# Refining a nanobody against an N-acetyltransferase domain-containing protein

The target is an N-acetyltransferase domain-containing protein from Bacillota.

Target sequence: MITLHAIDKDNWEDCIRLKPTPEQEKWIAPNLYSIAEAQFMEGFETRAIYHDEEMIGFVMYGLHPHDDNYWIYRFMIDGKFQGLHYAKPAIRLVLEEIRSSPDTTDDVMLCYKPENERAERLYSQIGFKEAGIAPWGDVMAKYSFIE

Starting nanobody (both chains are numbered sequentially): EVQLVESGGGLVQPGGSLRLSCAASGRTFNIGTMAWYRQAPGKGRELVAGISRDGDKYYADSVKGRFTISRDNAKNTLYLQMNSLRPEDTAVYYCVAVERPGGGRYSPGAFYTWYWGQGTLVTVSS

Modelled complex:
Amino acid sequence: MITLHAIDKDNWEDCIRLKPTPEQEKWIAPNLYSIAEAQFMEGFETRAIYHDEEMIGFVMYGLHPHDDNYWIYRFMIDGKFQGLHYAKPAIRLVLEEIRSSPDTTDDVMLCYKPENERAERLYSQIGFKEAGIAPWGDVMAKYSFIE
Amino acid sequence: EVQLVESGGGLVQPGGSLRLSCAASGRTFNIGTMAWYRQAPGKGRELVAGISRDGDKYYADSVKGRFTISRDNAKNTLYLQMNSLRPEDTAVYYCVAVERPGGGRYSPGAFYTWYWGQGTLVTVSS
């Protein structure tokens, strides 16, 4: 039902039109920014998230060159599709892609703004645990495959 | 590309003060956030304080009200004023700079290069 697809010439324009809620726009990067940024991030993958035939979101993840952990760097579900229980299965698919990769890591990292209660609840429910505060003030959280 | 050199550490009695400095050199105009981390013997590194290019500051709960972070962007220097020092503040203090070309608006994650200094020892002891 939920699937991940590479960003390509046929789907990238639809992807950049996805928008989080207006509240979220102040701390979630637009997909255009993330897709442009990905050109300079060797080893990072971008994916469109689909429910059946409908694009609902975007994720960007990869192996961080300086700490040797995978990171989920960007994640969003379009505001029209939030509250429909799509975010958790989407993140679980990303975790499975990472686990199946030849360069997989014991841990997967992510960050979110401390005031982003939805992100905190989502990632905690999946099994991410707080792992400190980043230099820019975000909460860091860690998912471990080996625990 | 970016080199960080800390100074100002030393031995101080409980209740005393120290001021740490960190001089950045090299390609410093791409630096966004700077921070102080510390590592006590046998412990992991922990965030002490951070400061954005725009001057937004944040502190670990354990140091709020006692420590003040600041930066001088013209001199590429980061400071930490440490007051009311306690024995549990004993640690090696590391300067951190996060490279952020263009000073981007959105969270960098761990994507960009983190530069670390070699550390300066602070010992708080009677």

Nothing here has been measured: every structure and every effect on binding is a model's prediction.

## Candidate 1: G50E/G109M/F111H

The prediction for G50E/G109M/F111H: far worse than the starting design. Originally, binder Gly50 in CDR2 and Gly109 in CDR3 only graze the target, while Phe111 in CDR3 rests against target Met41 and Tyr73. The variant cannot be placed reliably, so contacts cannot single out a cause.

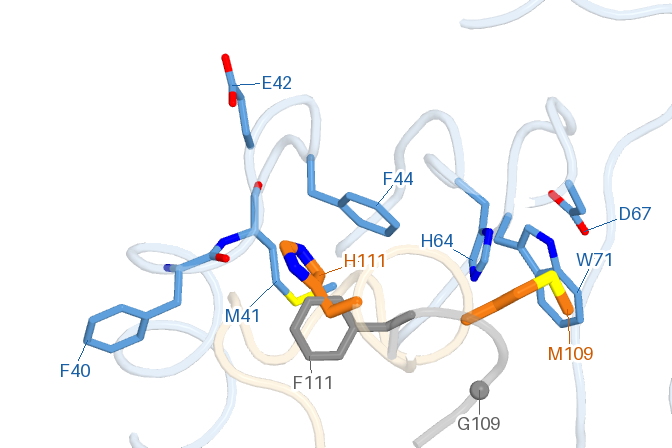
F111H and G109M overlaid on the earlier design's pose near target Met41, Phe44, His64 and Trp71, with old side chains gray, new ones orange and target residues blue. Throughout, dashed lines are the polar contacts of just the one model drawn; the text follows the consensus of the predictions, so the two can differ.

## Candidate 2: Y58H

Swapping in Y58H is predicted to make the nanobody a stronger binder. In CDR2, Tyr58 simply leans on target Gly137. Histidine keeps that contact, reaches Trp136 and hydrogen-bonds to the target backbone at Pro135 and Gly137. Its compact polar ring probably suits this loop's exposed backbone. Y58H is carried forward.

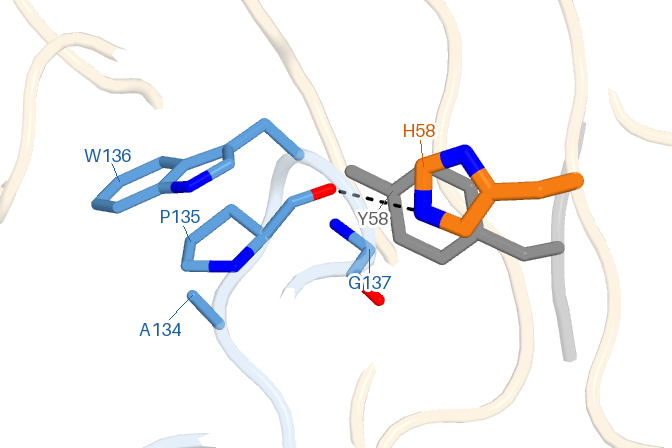
Y58H beside target Pro135, Trp136 and Gly137.

## Candidate 3: G50S

When G50S enters the best design so far, predicted binding declines sharply. The new CDR2 serine hydrogen-bonds to the backbone of target Pro135, but binder His58 loses its own bond there, and both His58 and binder Thr33 lose contact with target Trp136. The added bond apparently displaces a better arrangement.

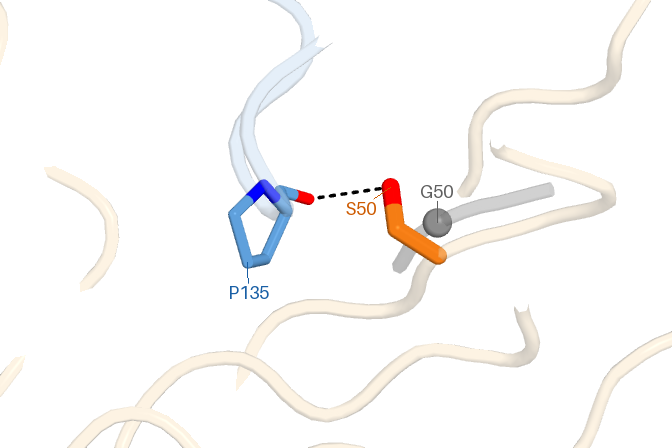
G50S beside target Pro135.

## Candidate 4: V96L/Y106F/S107F

The CDR3 variant V96L/Y106F/S107F is modelled as affinity-reducing. Leu96 sits more firmly against target Pro135, and Phe106 preserves the tyrosine's contacts. Phe107 meets target Tyr73 but forfeits the serine's hydrogen bonds to Arg74, Trp136 and Asp138. That polar loss may outweigh the added packing, although no substitution is isolated.

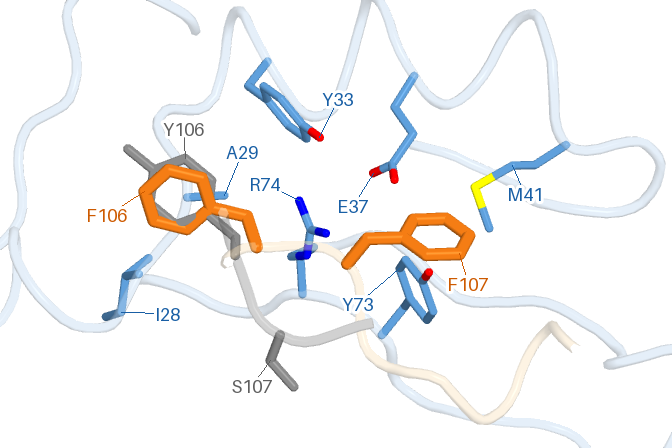
Y106F and S107F among target Ile28, Tyr33, Tyr73 and Arg74.

## Candidate 5: P108N/G109P/T113I

The model suggests that P108N/G109P/T113I enhances recognition of the target. In CDR3, Asn108 exchanges the proline's contacts with target Tyr73 and Trp136 for a hydrogen bond to Glu37. Pro109 nestles against target Trp71 and Trp136 and bonds through its backbone to His64, while Ile113 gives up the threonine's hold on target His66.

Proline rings pair well with aromatic faces and may steady the loop, but the credit belongs to the group. All three substitutions are carried forward.

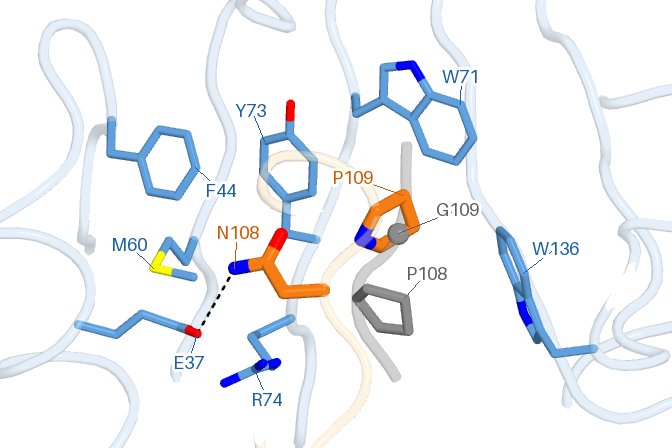
P108N and G109P near target Glu37, Trp71, Tyr73 and Trp136.

## Candidate 6: A110P

The computed verdict on A110P: worse. This CDR3 position stays against target Tyr73 but shifts from Phe44 to Met41. Nearby, binder Ser107 and Asn108 lose their respective hydrogen bonds to target Arg74 and Glu37. Consecutive prolines may constrain the loop too much.

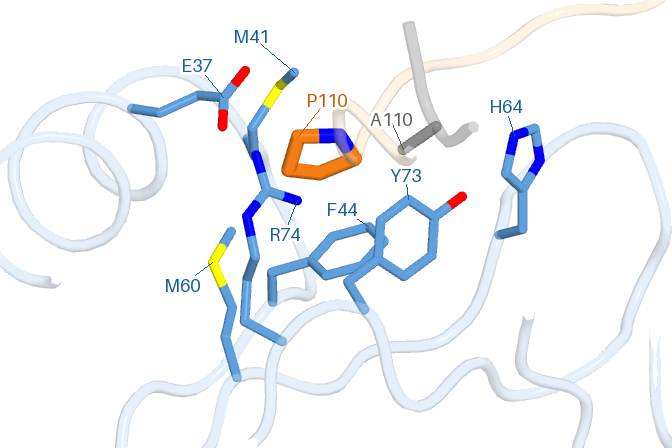
A110P near target Met41, Phe44 and Tyr73.

## Candidate 7: F111L/Y112S/W114M

Swapping in F111L/Y112S/W114M is expected to leave binding about equally good. In CDR3, the smaller Ser112 and Met114 both relinquish target Trp136, and position 111 moves from target Glu37 and Met41 to Phe44, His64 and Tyr73. New backbone hydrogen bonds from binder Tyr106 and Ala110 may offset the losses. The variant is not retained.

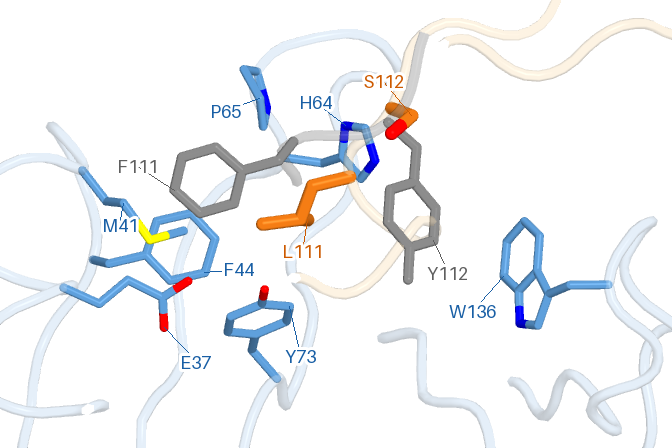
F111L and Y112S near target Phe44, His64, Tyr73 and Trp136.

## Candidate 8: G103T/A110P

With G103T/A110P introduced into CDR3, modelled binding falls steeply. Position 103 has no lasting target contact before or after. Pro110 lies against target Trp71 and Tyr73, and the loop gains backbone hydrogen bonds to His64, but binder Asn108 and Phe111 leave target Glu37. Proline may again restrict the loop, and losing a flexible glycine could add strain.

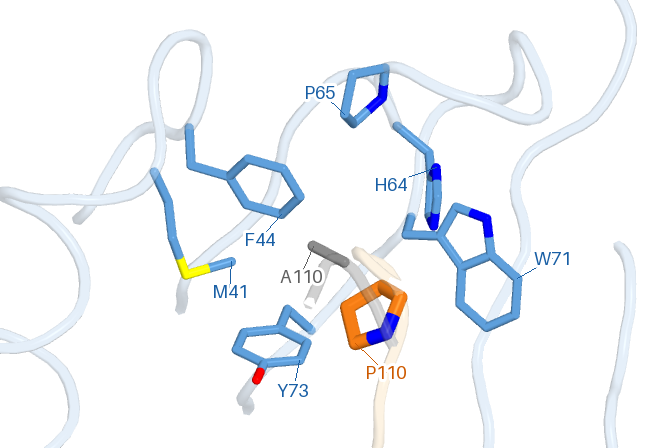
A110P beside target His64, Trp71 and Tyr73.

## Candidate 9: H58I/Y112I/W114Y

H58I/Y112I/W114Y is predicted to be a strongly affinity-reducing change. In CDR3, Ile112 and Tyr114 keep their predecessors' target partners. In CDR2, the nonpolar Ile58 side chain cannot reproduce histidine's hydrogen bonds and merely brushes the target's Pro135 loop. This is a plausible cost, though the other substitutions may contribute.

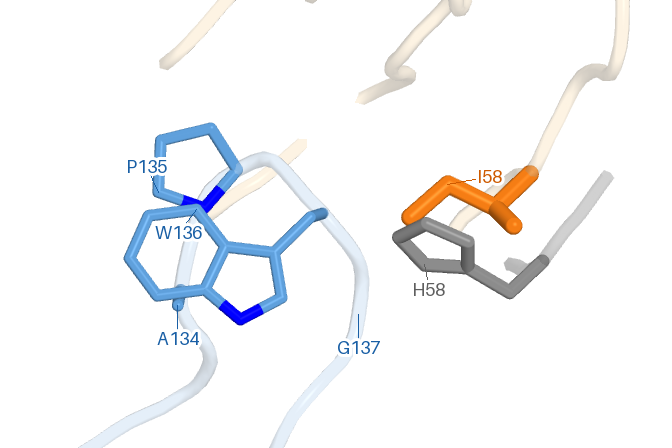
H58I beside target Pro135, Trp136 and Gly137.

## Candidate 10: V98Y

The model indicates that V98Y greatly hinders recognition. The larger CDR3 side chain touches target Trp136 as well as Pro135. However, binder Tyr37, a framework residue, loses its hydrogen bond to the backbone of target Ile133, and binder His58 loses its bond to target Gly137. The bulk probably nudges the target loop out of place.

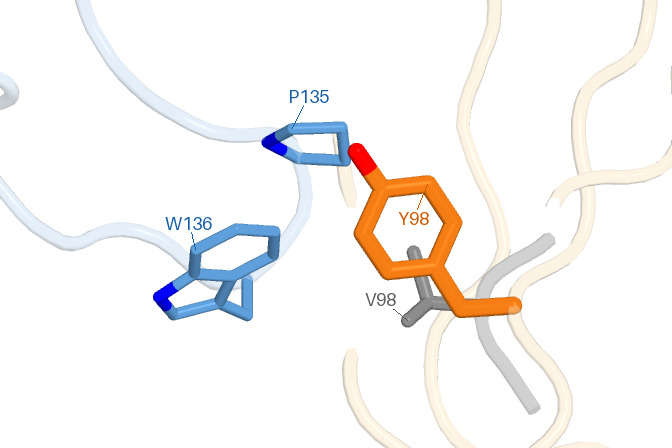
V98Y beside target Pro135 and Trp136.

## Candidate 11: P101L

The prediction for P101L: essentially no difference. In CDR3, Pro101 has no persistent partner, whereas leucine reaches target His66. Other packing appears, but binder Tyr106 loses target Ile28. Gains and losses seem to cancel, and the best design so far stands.

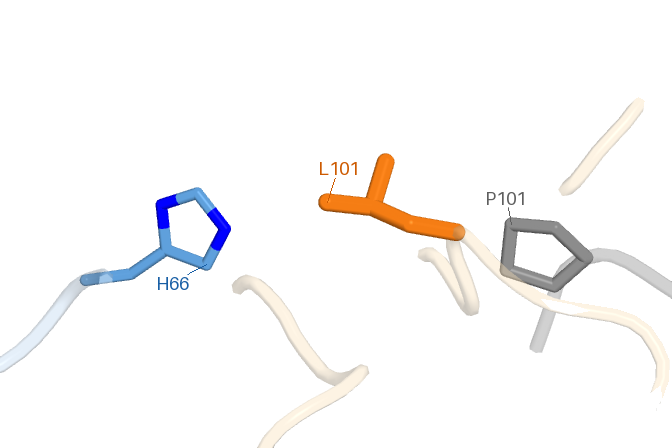
P101L beside target His66.

## Candidate 12: H58Y

Restoring tyrosine with H58Y is expected to give a weaker binder. Tyr58 now lies along target Pro135, Trp136 and Gly137 and bonds to the Pro135 backbone, but it lacks histidine's bond to Gly137. Together with Candidate 2, this suggests that hydrogen-bond geometry matters more than ring size at this CDR2 site.

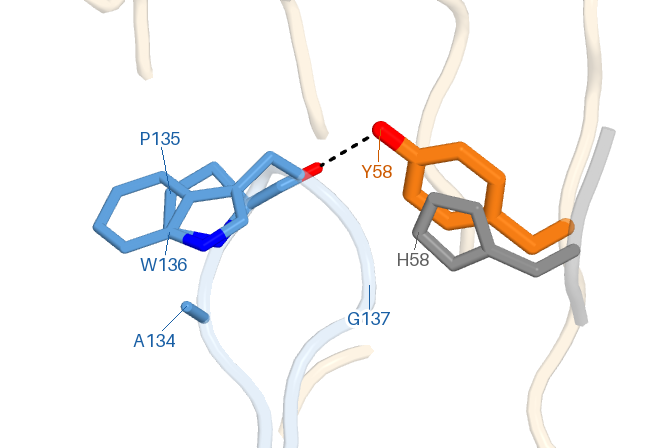
H58Y near target Ala134 through Gly137.

## Candidate 13: G104Y/N108D

When G104Y/N108D is introduced into CDR3, computed binding declines. Tyr104 finds no stable partner, and Asp108 hydrogen-bonds to target Tyr73 instead of Glu37. Repulsion between the aspartate and glutamate is a reasonable explanation, but its effect cannot be separated from the loss of glycine.

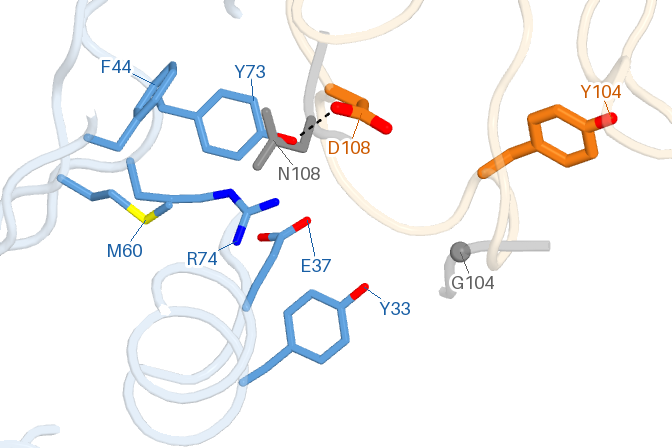
N108D and G104Y with target Tyr33, Glu37, Tyr73 and Arg74.

## Candidate 14: G50F

The G50F variant is modelled as affinity-reducing. The CDR2 phenylalanine presses on target Pro135 and Gly137, but binder Ala35 loses Pro135, and binder His58 loses its Pro135 bond and Trp136 contact. Serine disturbs His58 in the same way, so glycine's value probably lies in the room it leaves.

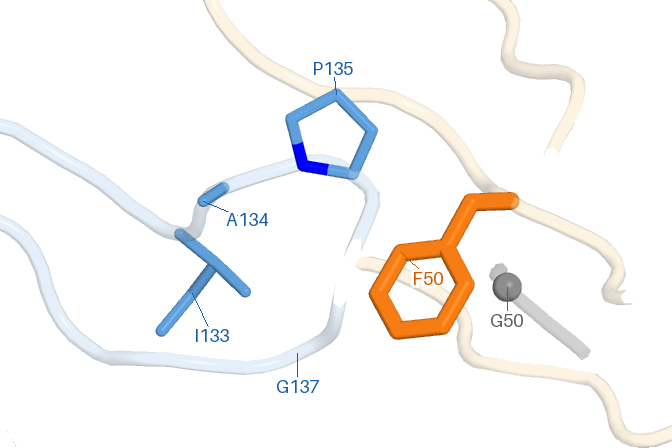
G50F near target Ile133, Pro135 and Gly137.

## Candidate 15: P101L/Y112S

The model suggests that P101L/Y112S enhances recognition. In CDR3, Leu101 only skims target His64, Pro65 and His66, while Ser112 trades the tyrosine's contact with target Trp136 for a backbone hydrogen bond to His64. Binder Asn108 switches its hydrogen bonding from target Glu37 to Tyr73, and binder Tyr106 takes over from Ser107 in bonding to target Arg74.

Since P101L alone is neutral, the gain may come from Ser112 or from the pair resettling the loop. Both substitutions are carried forward.

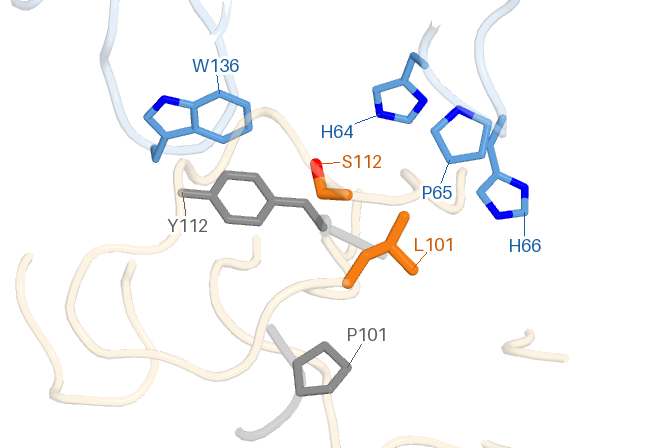
Y112S and P101L with target His64, Pro65, His66 and Trp136.

## Candidate 16: W114Y

The computed verdict on W114Y: far worse. In the best design so far, Trp114 in CDR3 spans target Ala134, Pro135, Trp136 and Met140. Tyrosine covers only Pro135 and Trp136, and hydrogen bonds elsewhere in CDR3 rearrange. The indole seems to fit this patch better than a phenol does. Size alone is unlikely to explain this, since methionine is tolerated in Candidate 7's different setting.

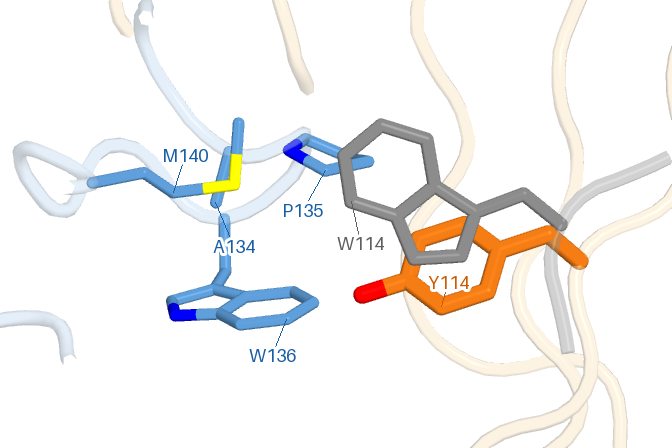
W114Y beside target Ala134, Pro135, Trp136 and Met140.

## Candidate 17: S107Y/N108I

Swapping in S107Y/N108I is predicted to leave a much weaker binder. In CDR3, Ser107 and Asn108 hydrogen-bond to target Glu37 and Tyr73, respectively. Those bonds disappear: Tyr107 scarcely reaches target Arg74, and Ile108 lies against target Glu37, Tyr73 and Arg74. Covering charged groups without offering polar partners is probably costly.

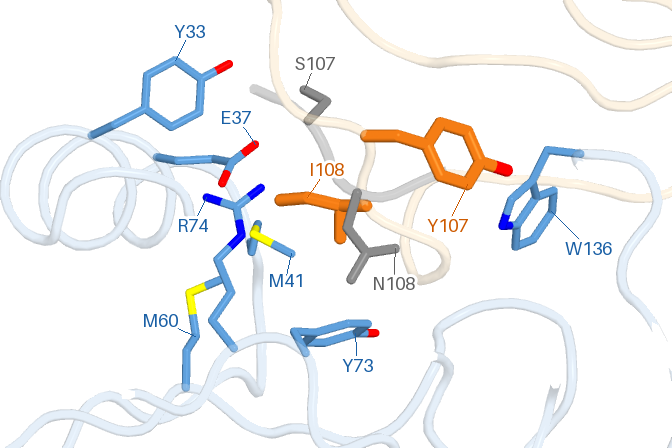
N108I and S107Y near target Glu37, Tyr73 and Arg74.

## Candidate 18: T33M/I113Q

When T33M/I113Q enters the best design so far, predicted binding drops sharply. Met33 in CDR1 still meets target Pro135 and Trp136, and Gln113 in CDR3 still meets target His66. Binder Ser112 loses its backbone bond to target His64, but the contacts do not fully explain so large a decline.

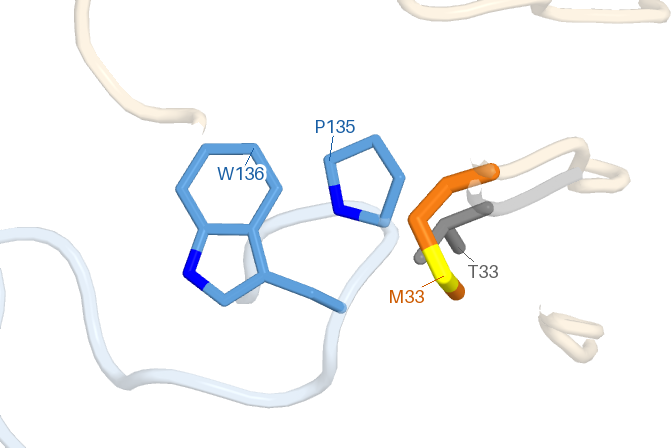
T33M beside target Pro135 and Trp136.

## The final design

Candidate 15 is the best overall. It carries Y58H/P101L/P108N/G109P/Y112S/T113I and is predicted to bind far better than the starting nanobody, with a confidently modelled interface.

Final sequence: EVQLVESGGGLVQPGGSLRLSCAASGRTFNIGTMAWYRQAPGKGRELVAGISRDGDKHYADSVKGRFTISRDNAKNTLYLQMNSLRPEDTAVYYCVAVERLGGGRYSNPAFSIWYWGQGTLVTVSS

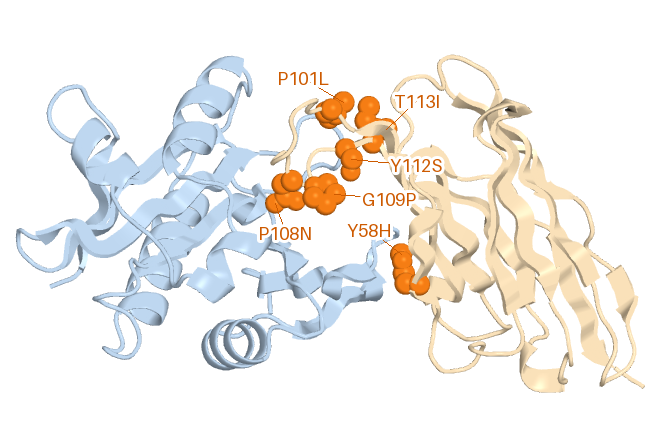
The whole final complex, with the target pale blue, the binder pale orange and side chains that differ from the start as orange spheres.

## What this target wants from a binder

The predictions favor a close fit around the target segment from Ile133 to Gly137. Binder Thr33, Ala35 and Val98 supply compact side chains, framework Tyr37 and Leu47 hold target Ile133, and binder Trp114 provides a broad aromatic face. In CDR2, histidine is preferred at position 58 for bonding to the target backbone, with glycine at 50 leaving it room.

Along the rest of CDR3, the predictions favor small polar residues at 107 and 108 facing target Glu37 and Tyr73, followed by proline and alanine against the target's tryptophans. Binder Tyr106 and Phe111 add aromatic packing, and Ser112, adopted together with Leu101, offers its backbone to target His64.

The predictions disfavor a side chain at binder position 50, tyrosine at 98 or 114, and proline at 110, as well as combinations that put an aromatic ring at 107 or aspartate or isoleucine at 108. A new contact is a poor bargain in these models when it dislodges the hydrogen bonds made by binder Tyr37 or His58.